Substitutions in an antibody Fv against a heavy metal-associated domain

The target was a heavy metal-associated domain-containing protein from Microbacterium.

Target sequence: MTALRTQRRPNEAMKVEAMKGEAMNEQSYAVEGMTCAHCAGAVDREVRRIEGVADVRVDVAAGIVTVSSASAIADADVVAAVDDAGYTVVSGR

Starting Fv, with its heavy chain (HC) and light chain (LC) each numbered sequentially: VH: QVQLKESGPGLVAPSQSLSITCTVSGFSLTSYHVNWIRQPPGKGLEWLGMIRRIGSSEYNSALKSRLSITKDNSKSQVFLKMNSLQTDDTARYYCARLSGTIGGEGGLDYWGQGTLVTVSA VL: DIQMTQTTSSLSASLGDRVTISCRASHDIGGYLNWYQQKPDGTLKLLIYYASNLQSGVPSRFSGSGSGTDYSLTISNLEQEDVATYFCQQYDSYPYTFGGGTKLEIK

This is the structural model for those sequences.
């Protein structure tokens, strides 16, 4: 009775639908140094490369990245992806 | 000044483990990711994985079960270990630095000379 | 995995020529593509990063272009030192993958 949400990786974009009736996990991270749209795009892209990520929202004004997924994403994976984009996850909000 | 140099065993028997050390100079391992790439003789390049400046590793999923990449920042050394070698693991093994271009726009800007590893009975 | 295809495995050209090496990705890679030169002795050098940016210290006769799935490296005014194999590489998604290479020879 459930459908999977489409993964964000390009080669799997049409593979699944979101599972109906299941709440998506949302995890938010404060990111230092993310001050422009180009910065947000780089962070969005790197975080979407994490297996299991369904969606990413980047609030540049607040410096917050929100990750949606069917199952919890390891914080370390998000930290690594943000670092790959050239920015830093800071502790707290 | 920026230099990377691989040091490996040369010849390894099948089923044994490979250990290669990449010694770097001219930059800090806390500032740059280091990648491992191999090239079988007469063939193309295969990305094996990387170790990030922050210490986490990323692996080519095809090899992940037998591959380990670690480092010692204070010794400026990166280590590649690969278990269960077979003859098709014969290749030149390279380490390379990923440039730290902001916004994820970098490439492997410095490479070691590579070290040949032959897997043969 | 994203497959990178360089359909021309070798090509031969004359000094002073302009050559173009093509690279096609199996999926849109958003410009996350690098070009490398491998000399006959096996040494590797970054030429172009992010599809079109010239790496510091690389001669301006090298240029990169393309978007989406289709990318090109152009070498103008070919010189003897350009004898090498040229590889494209995507870094849009893991695992990072390389094209099969294009070997350039001077006739």
């Amino acid at each position: 009775m459930t459908a999977l949400r489409t993964q964000r990786r390009p080669n799997e974009a049409m593979k699944v639908e979101a599972m109906k009736g299941e709440a998506m996990n949302e995890q938010s991270y404060a990111v230092e140094g993310m001050t422009c749209a180009h910065c947000a795009g780089a962070v969005d892209r790197e975080v979407r490369r994490i297996e299991g990520v369904a969606d990413v929202r980047v609030d540049v004004a607040a410096g917050i990245v929100t990750v949606s997924s069917a199952s919890a994403i390891a914080d370390a994976d998000v930290v690594a992806a943000v670092d790959d984009a050239g920015y830093t996850v800071v502790s707290g909000r | 000044q920026v230099q990377l140099k691989e040091s490996g065993p040369g010849l390894v028997a099948p089923s044994q483990s490979l250990s290669i050390t990449c010694t770097v100079s001219g930059f800090s391992l806390t500032s740059y990711h280091v990648n491992w790439i191999r090239q079988p003789p007469g063939k193309g390049l295969e990305w094996l994985g990387m170790i990030r400046r922050i210490g986490s590793s990323e692996y080519n999923s095809a090899l992940k079960s037998r591959l380990s990449i670690t480092k010692d920042n204070s010794k400026s050394q990166v280590f590649l270990k690969m278990n269960s070698l077979q003859t098709d693991d014969t290749a030149r093994y390279y380490c390379a630095r990923l440039s730290g271009t902001i916004g994820g726009e970098g490439g492997l800007d410095y490479w070691g000379q590579g070290t040949l590893v032959t897997v043969s009975a | 995995d994203i497959q990178m295809t360089q359909t021309t495995s070798s090509l031969s050209a004359s000094l002073g020529d302009r050559v173009t090496i093509s690279c096609r990705a199996s999926h849109d890679i958003g410009g996350y593509l690098n070009w490398y030169q491998q000399k006959p002795d096996g040494t590797l050098k970054l030429l172009i990063y992010y599809a079109s940016n010239l790496q510091s210290g690389v001669p301006s006769r090298f240029s990169g272009s393309g978007s989406g799935t289709d990318y090109s490296l152009t070498i103008s005014n070919l010189e003897q030192e350009d004898v090498a194999t040229y590889f494209c590489q995507q870094y849009d998604s893991y695992p990072y993958t390389f094209g099969g290479g294009t070997k350039l020879e001077i006739k």

All structures and binding effects described here were predicted by computation, and none was measured.

The predicted effect of R to G at HC position 53 with Y to F at LC position 32 was a large reduction in target engagement. In the starting design, HC R53 formed a salt bridge with target D83, and LC Y32 lay against target R45 and hydrogen-bonded to it. The variant could not be placed reliably, and either the missing charge or the missing hydroxyl may have been responsible.

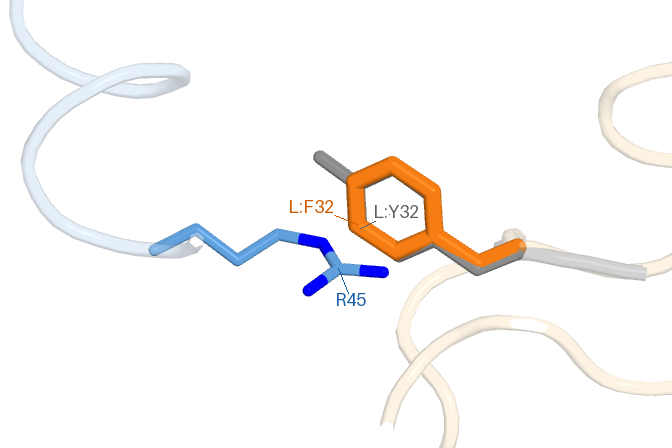
LC Y32 to F near target R45, overlaid on the parent pose, with the old side chain gray, the new one orange and target residues blue. Here and below, any dashes link polar atoms that lie close in one sampled model; the description keeps to bonds found in a majority of the models.

It would seem that I to D at HC position 102 with Y to R at LC position 94 left predicted affinity higher. HC D102 hydrogen-bonded to target Y87, where isoleucine had only packed. LC R94 replaced a hydrogen bond to target D84 with a salt bridge, while resting against the like-charged target R49. HC E58 also came near target D84. Either new bond may have outweighed these repulsions, and the variant became the parent sequence.

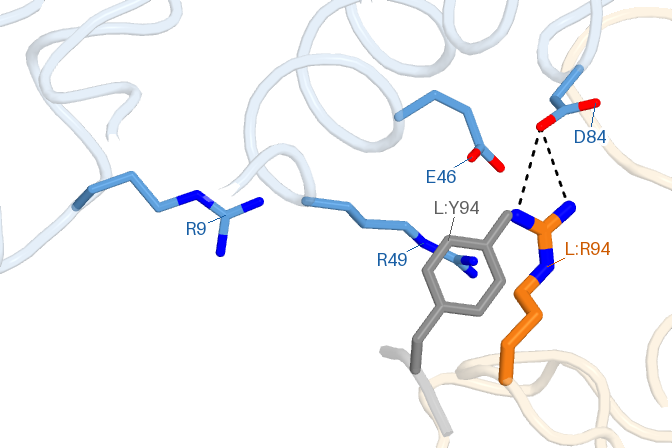
LC Y94 to R among target R9, E46, R49 and D84.

I to N at HC position 54 with D to E at LC position 92: a far worse predicted binder. HC I54 had packed against target V79 and D83, while LC D92 had bound target R45 and R49 through backbone hydrogen bonds, with a salt bridge to R45. No dependable model emerged to distinguish lost hydrophobic packing from the cost of a longer acid.

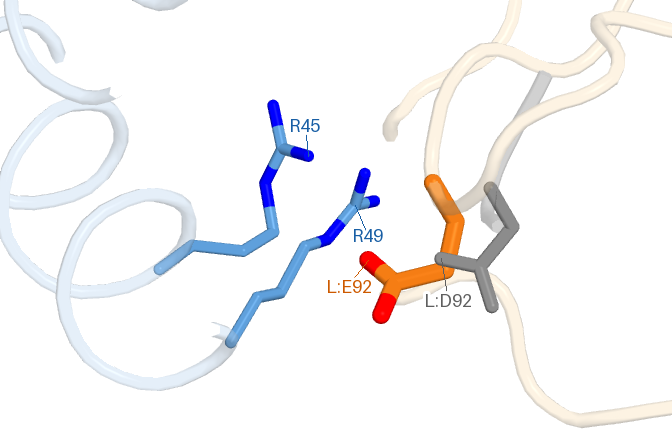
LC D92 to E beside target R45 and R49.

The effect of T to L at HC position 101 was to improve modelled engagement. Threonine had grazed target D84 and G86, and leucine made no lasting contact, so the contacts did not explain the gain. HC L101 was carried into the parent sequence.

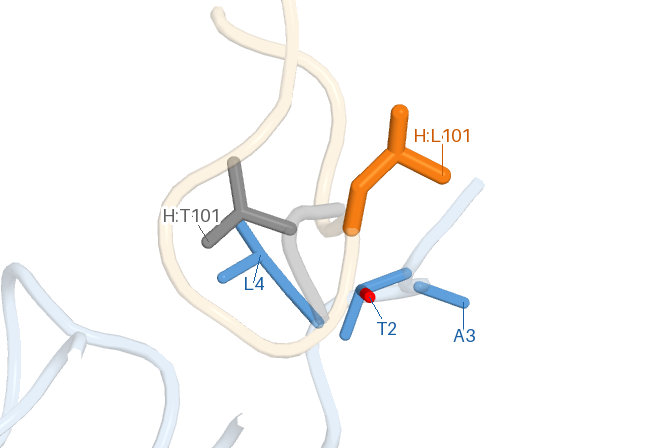
HC T101 to L near target T2, A3 and L4, with the old binder overlaid on the new pose.

H to F at HC position 33 with D to E at LC position 92 appeared to leave computed affinity far lower. HC H33 had hydrogen-bonded to target D84, whereas phenylalanine merely lay against D83 and D84. LC E92 kept the aspartate's contacts. A carboxylate deprived of its polar partner was a plausible cause, although the glutamate could not be cleared.

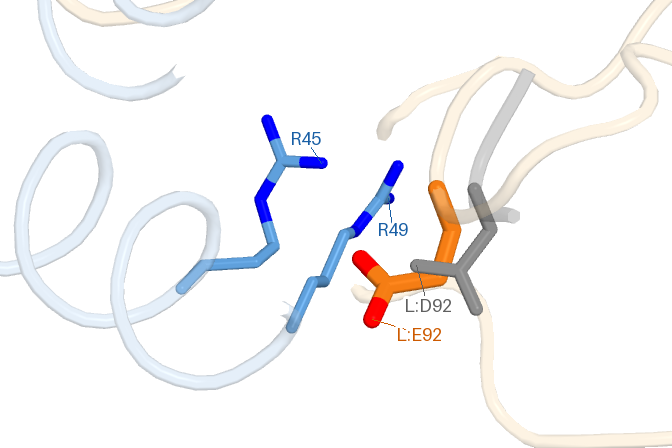
LC D92 to E with target R45 and R49.

L to R at HC position 101 with D to S at HC position 102: a worse binder in the prediction. HC R101 only brushed target G86, where leucine had lacked a partner, and HC S102 touched target Y87 without the aspartate's hydrogen bond. New packing of HC I54 on target A80 and LC R94 on target R49 apparently did not compensate.

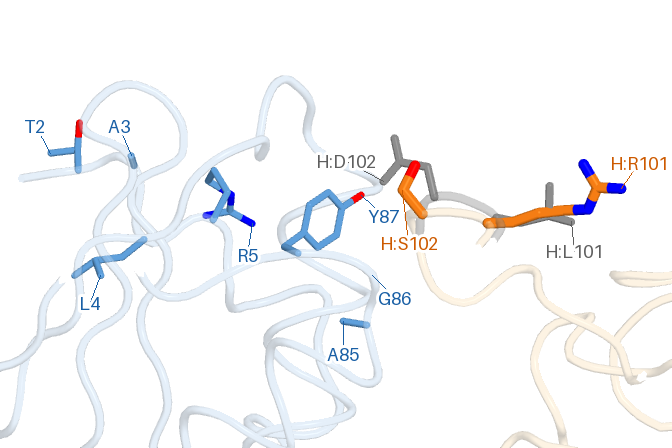
HC L101 to R and D102 to S near target T2 to R5 and A85 to Y87.

Predicted engagement was reduced by S to R at HC position 99 with D to T at HC position 102. Neither residue at HC position 99 held a steady contact, and HC T102 skimmed target A85, G86 and Y87 instead of bonding to Y87. The binder shifted, and HC E105 lost a hydrogen bond to target H38, suggesting a wider disturbance of the loop.

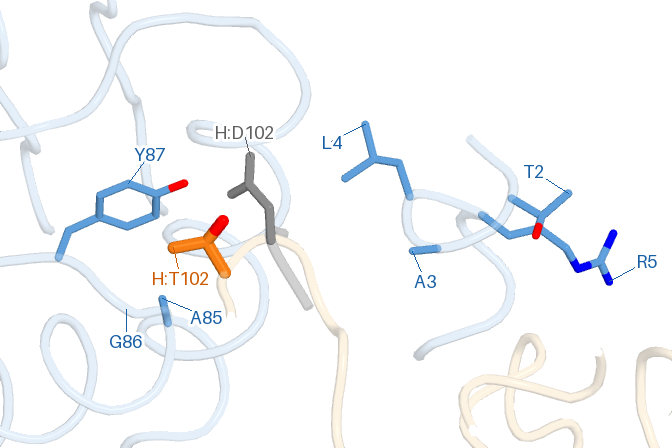
HC D102 to T near target T2 to R5 and A85 to Y87.

It would seem that S to I at HC position 56 with D to L at HC position 102 left predicted affinity much lower. HC S56 had lightly touched target A80, and HC D102 had made a hydrogen bond to target Y87 that a leucine side chain cannot form. The complex was too uncertain to show which substitution mattered.

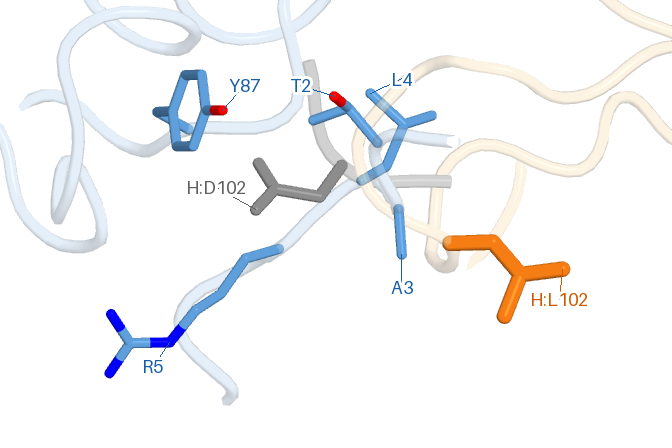
HC D102 to L, overlaid on the parent pose, near target T2 to R5 and Y87.

D to G at HC position 102 with R to Y at LC position 94: a weaker predicted binder. HC G102 exchanged the bond to target Y87 for a backbone bond to target D84. LC Y94 packed against target R49 and hydrogen-bonded to D84, but lacked the arginine's salt bridges to target E46 and D84. The pose moved, and HC G103 and G104 lost backbone bonds to target Y87 and A85, respectively. Any of these losses could have contributed.

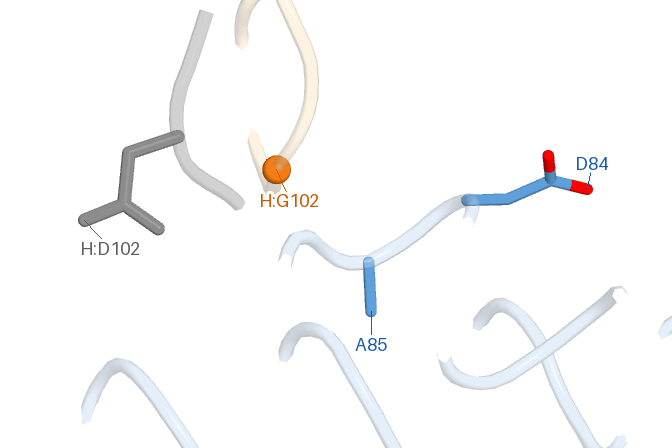
HC D102 to G near target D84 and A85, with the old binder overlaid on the new pose.

Modelled engagement fell sharply with I to N at HC position 54 and G to W at HC position 103. HC I54 had covered target V79 and D83, and the backbone of HC G103 had bonded to target A85 and Y87. So close an approach may leave no room for tryptophan, but no trustworthy pose was found, and HC N54 had already featured in one large loss.

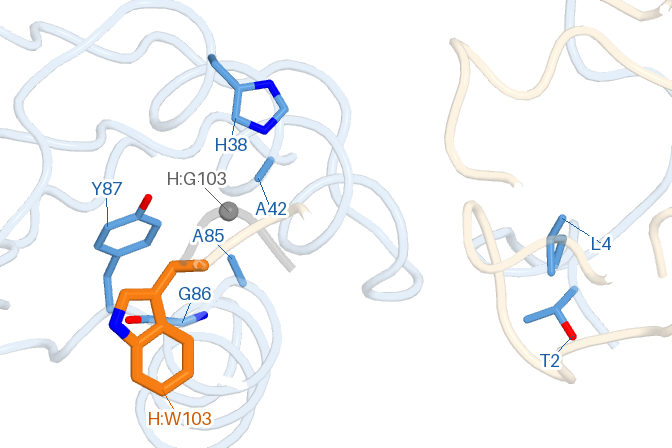
HC G103 to W among target residues including H38, A42, A85 and Y87.

G to R at HC position 100 with Y to R at LC position 91 seemed to leave predicted affinity higher. Where glycine had no steady partner, HC R100 formed a salt bridge with target D83, bonded to the backbone of target D83 and G86, and packed against G86. LC R91, like the tyrosine, only grazed target R45. The pose shifted, removing both the repulsion between HC E58 and target D84 and the bond from HC D102 to target Y87. Arginine at HC position 100 suited the acid and carbonyls around it, though its share was not isolated. Both substitutions entered the parent sequence.

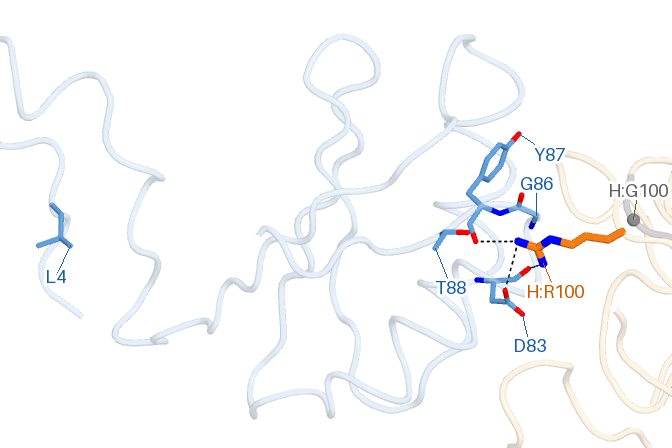
HC G100 to R with target L4, D83, G86, Y87 and T88.

D to T at both HC position 102 and LC position 92: a poorer binder as modelled. HC T102 rested on target Y87, as the aspartate now did. LC T92 scarcely reached target R45 and R49, where LC D92 had made salt bridges and backbone bonds to both, so the LC substitution seemed the likelier cause.

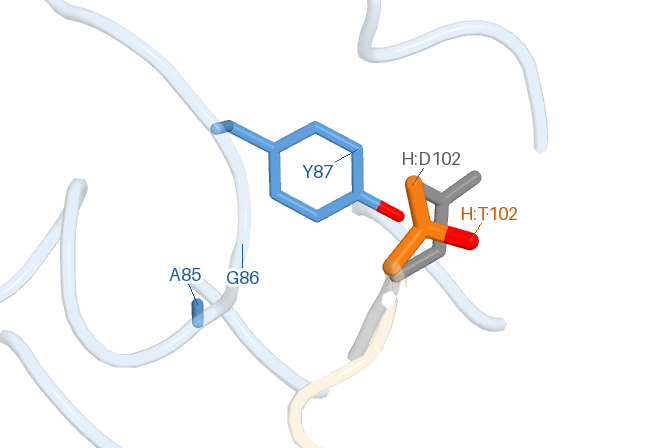
HC D102 to T beside target A85, G86 and Y87.

The effect of E to A at HC position 58 was reduced engagement in the prediction. Neither side chain held a steady target contact. However, HC R100 lost its bonds to target D83 and its packing on target G86, while HC H33 gained a bond to D83. The influence of the glutamate was probably indirect.

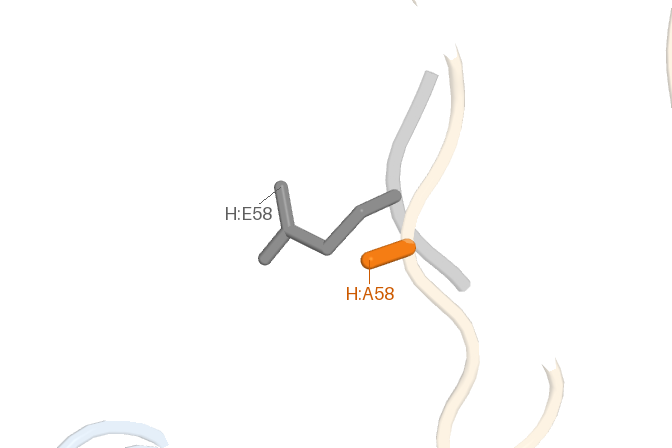
HC E58 to A, with no target residue close enough to be drawn.

It would seem that E to R at HC position 105 left predicted affinity about where it was. Both side chains hydrogen-bonded to target H38, and arginine also packed against it. Histidine can donate or accept a hydrogen bond, which may explain why either charge served. The parent sequence kept HC E105.

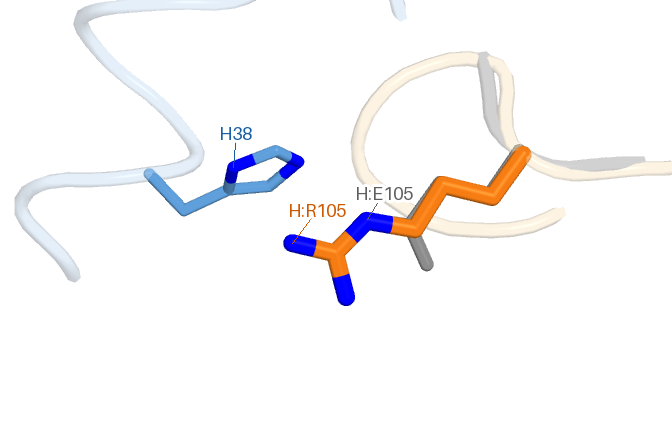
HC E105 to R beside target H38.

R to G at HC positions 52 and 100: a much worse predicted binder. HC R52 had packed on target A80 and D84 and formed a salt bridge with D84, while HC R100 had paired with target D83. No reliable complex resulted, consistent with the adjacent acids needing positive partners.

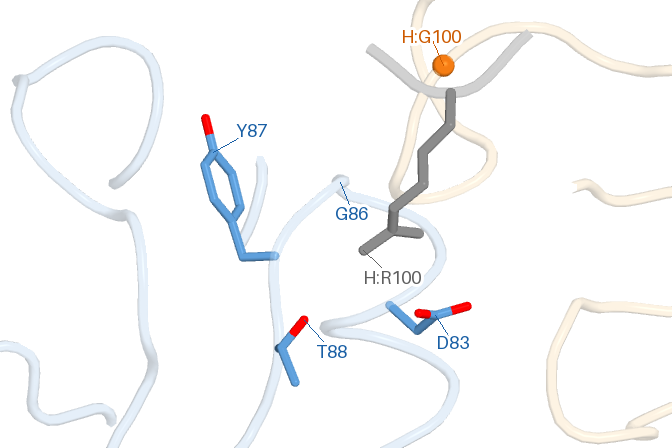
HC R100 to G, overlaid on the parent pose, near target D83, G86, Y87 and T88.

With E to A at HC position 58 and S to D at LC position 93, computed engagement was comparable to that of the parent sequence, which was retained. HC A58 again made no steady contact, and HC R100 lost the same interactions as before. LC D93 kept the serine's packing on target R49 and added a salt bridge. Since the alanine alone had been unfavorable, the aspartate appeared to offset its cost.

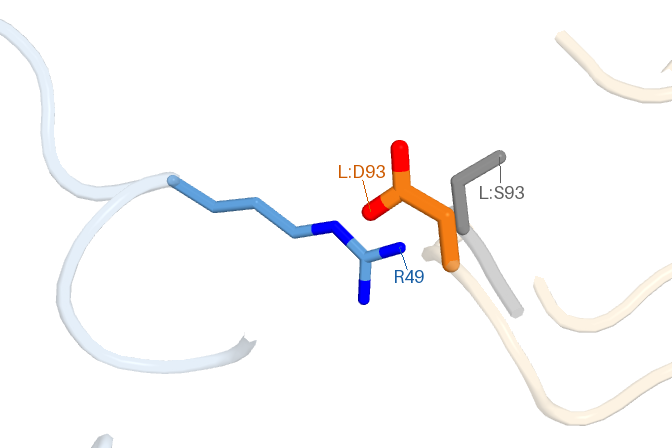
LC S93 to D beside target R49.

E to P at HC position 105 appeared to leave predicted affinity far lower. The hydrogen bond to target H38 disappeared, and HC I54 and R100 lost some contacts with target D83 and G86. Unlike glutamate or arginine, proline has no polar side chain and restricts the backbone, so it may also have distorted the loop.

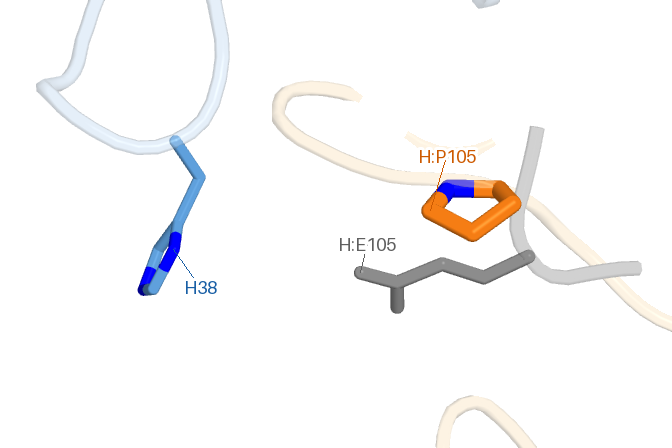
HC E105 to P beside target H38.

The best design carried HC R100, L101 and D102 with LC R91 and R94. It was predicted to bind far better than the starting Fv, with moderate confidence in the modelled interface.

Final sequence: VH: QVQLKESGPGLVAPSQSLSITCTVSGFSLTSYHVNWIRQPPGKGLEWLGMIRRIGSSEYNSALKSRLSITKDNSKSQVFLKMNSLQTDDTARYYCARLSRLDGGEGGLDYWGQGTLVTVSA VL: DIQMTQTTSSLSASLGDRVTISCRASHDIGGYLNWYQQKPDGTLKLLIYYASNLQSGVPSRFSGSGSGTDYSLTISNLEQEDVATYFCQQRDSRPYTFGGGTKLEIK

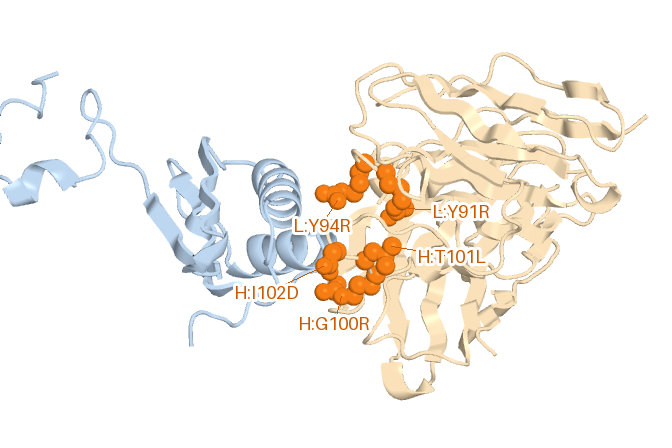
The final complex, with the target pale blue, the binder pale orange and side chains that differ from the start as orange spheres.

The predictions favored a binder that complemented two charged patches. Target D83 and D84 took arginines at HC positions 52, 53 and 100 and LC position 94, with a hydrogen bond from HC H33. Target R45 and R49 took LC Y32 and D92, and possibly another acid at LC position 93. HC I54 supplied hydrophobic packing on target V79 and A80, HC G103 and G104 brought their backbone up to target A85, and a hydrogen-bonding side chain of either charge at HC position 105 suited target H38.

The predictions disfavored proline at HC position 105 and alanine at HC position 58. On the less direct evidence of paired substitutions, they also argued against removing the contacting arginines, replacing HC D102 or LC D92, putting phenylalanine at HC position 33 or LC position 32, making HC position 54 polar, or adding bulk at HC position 103.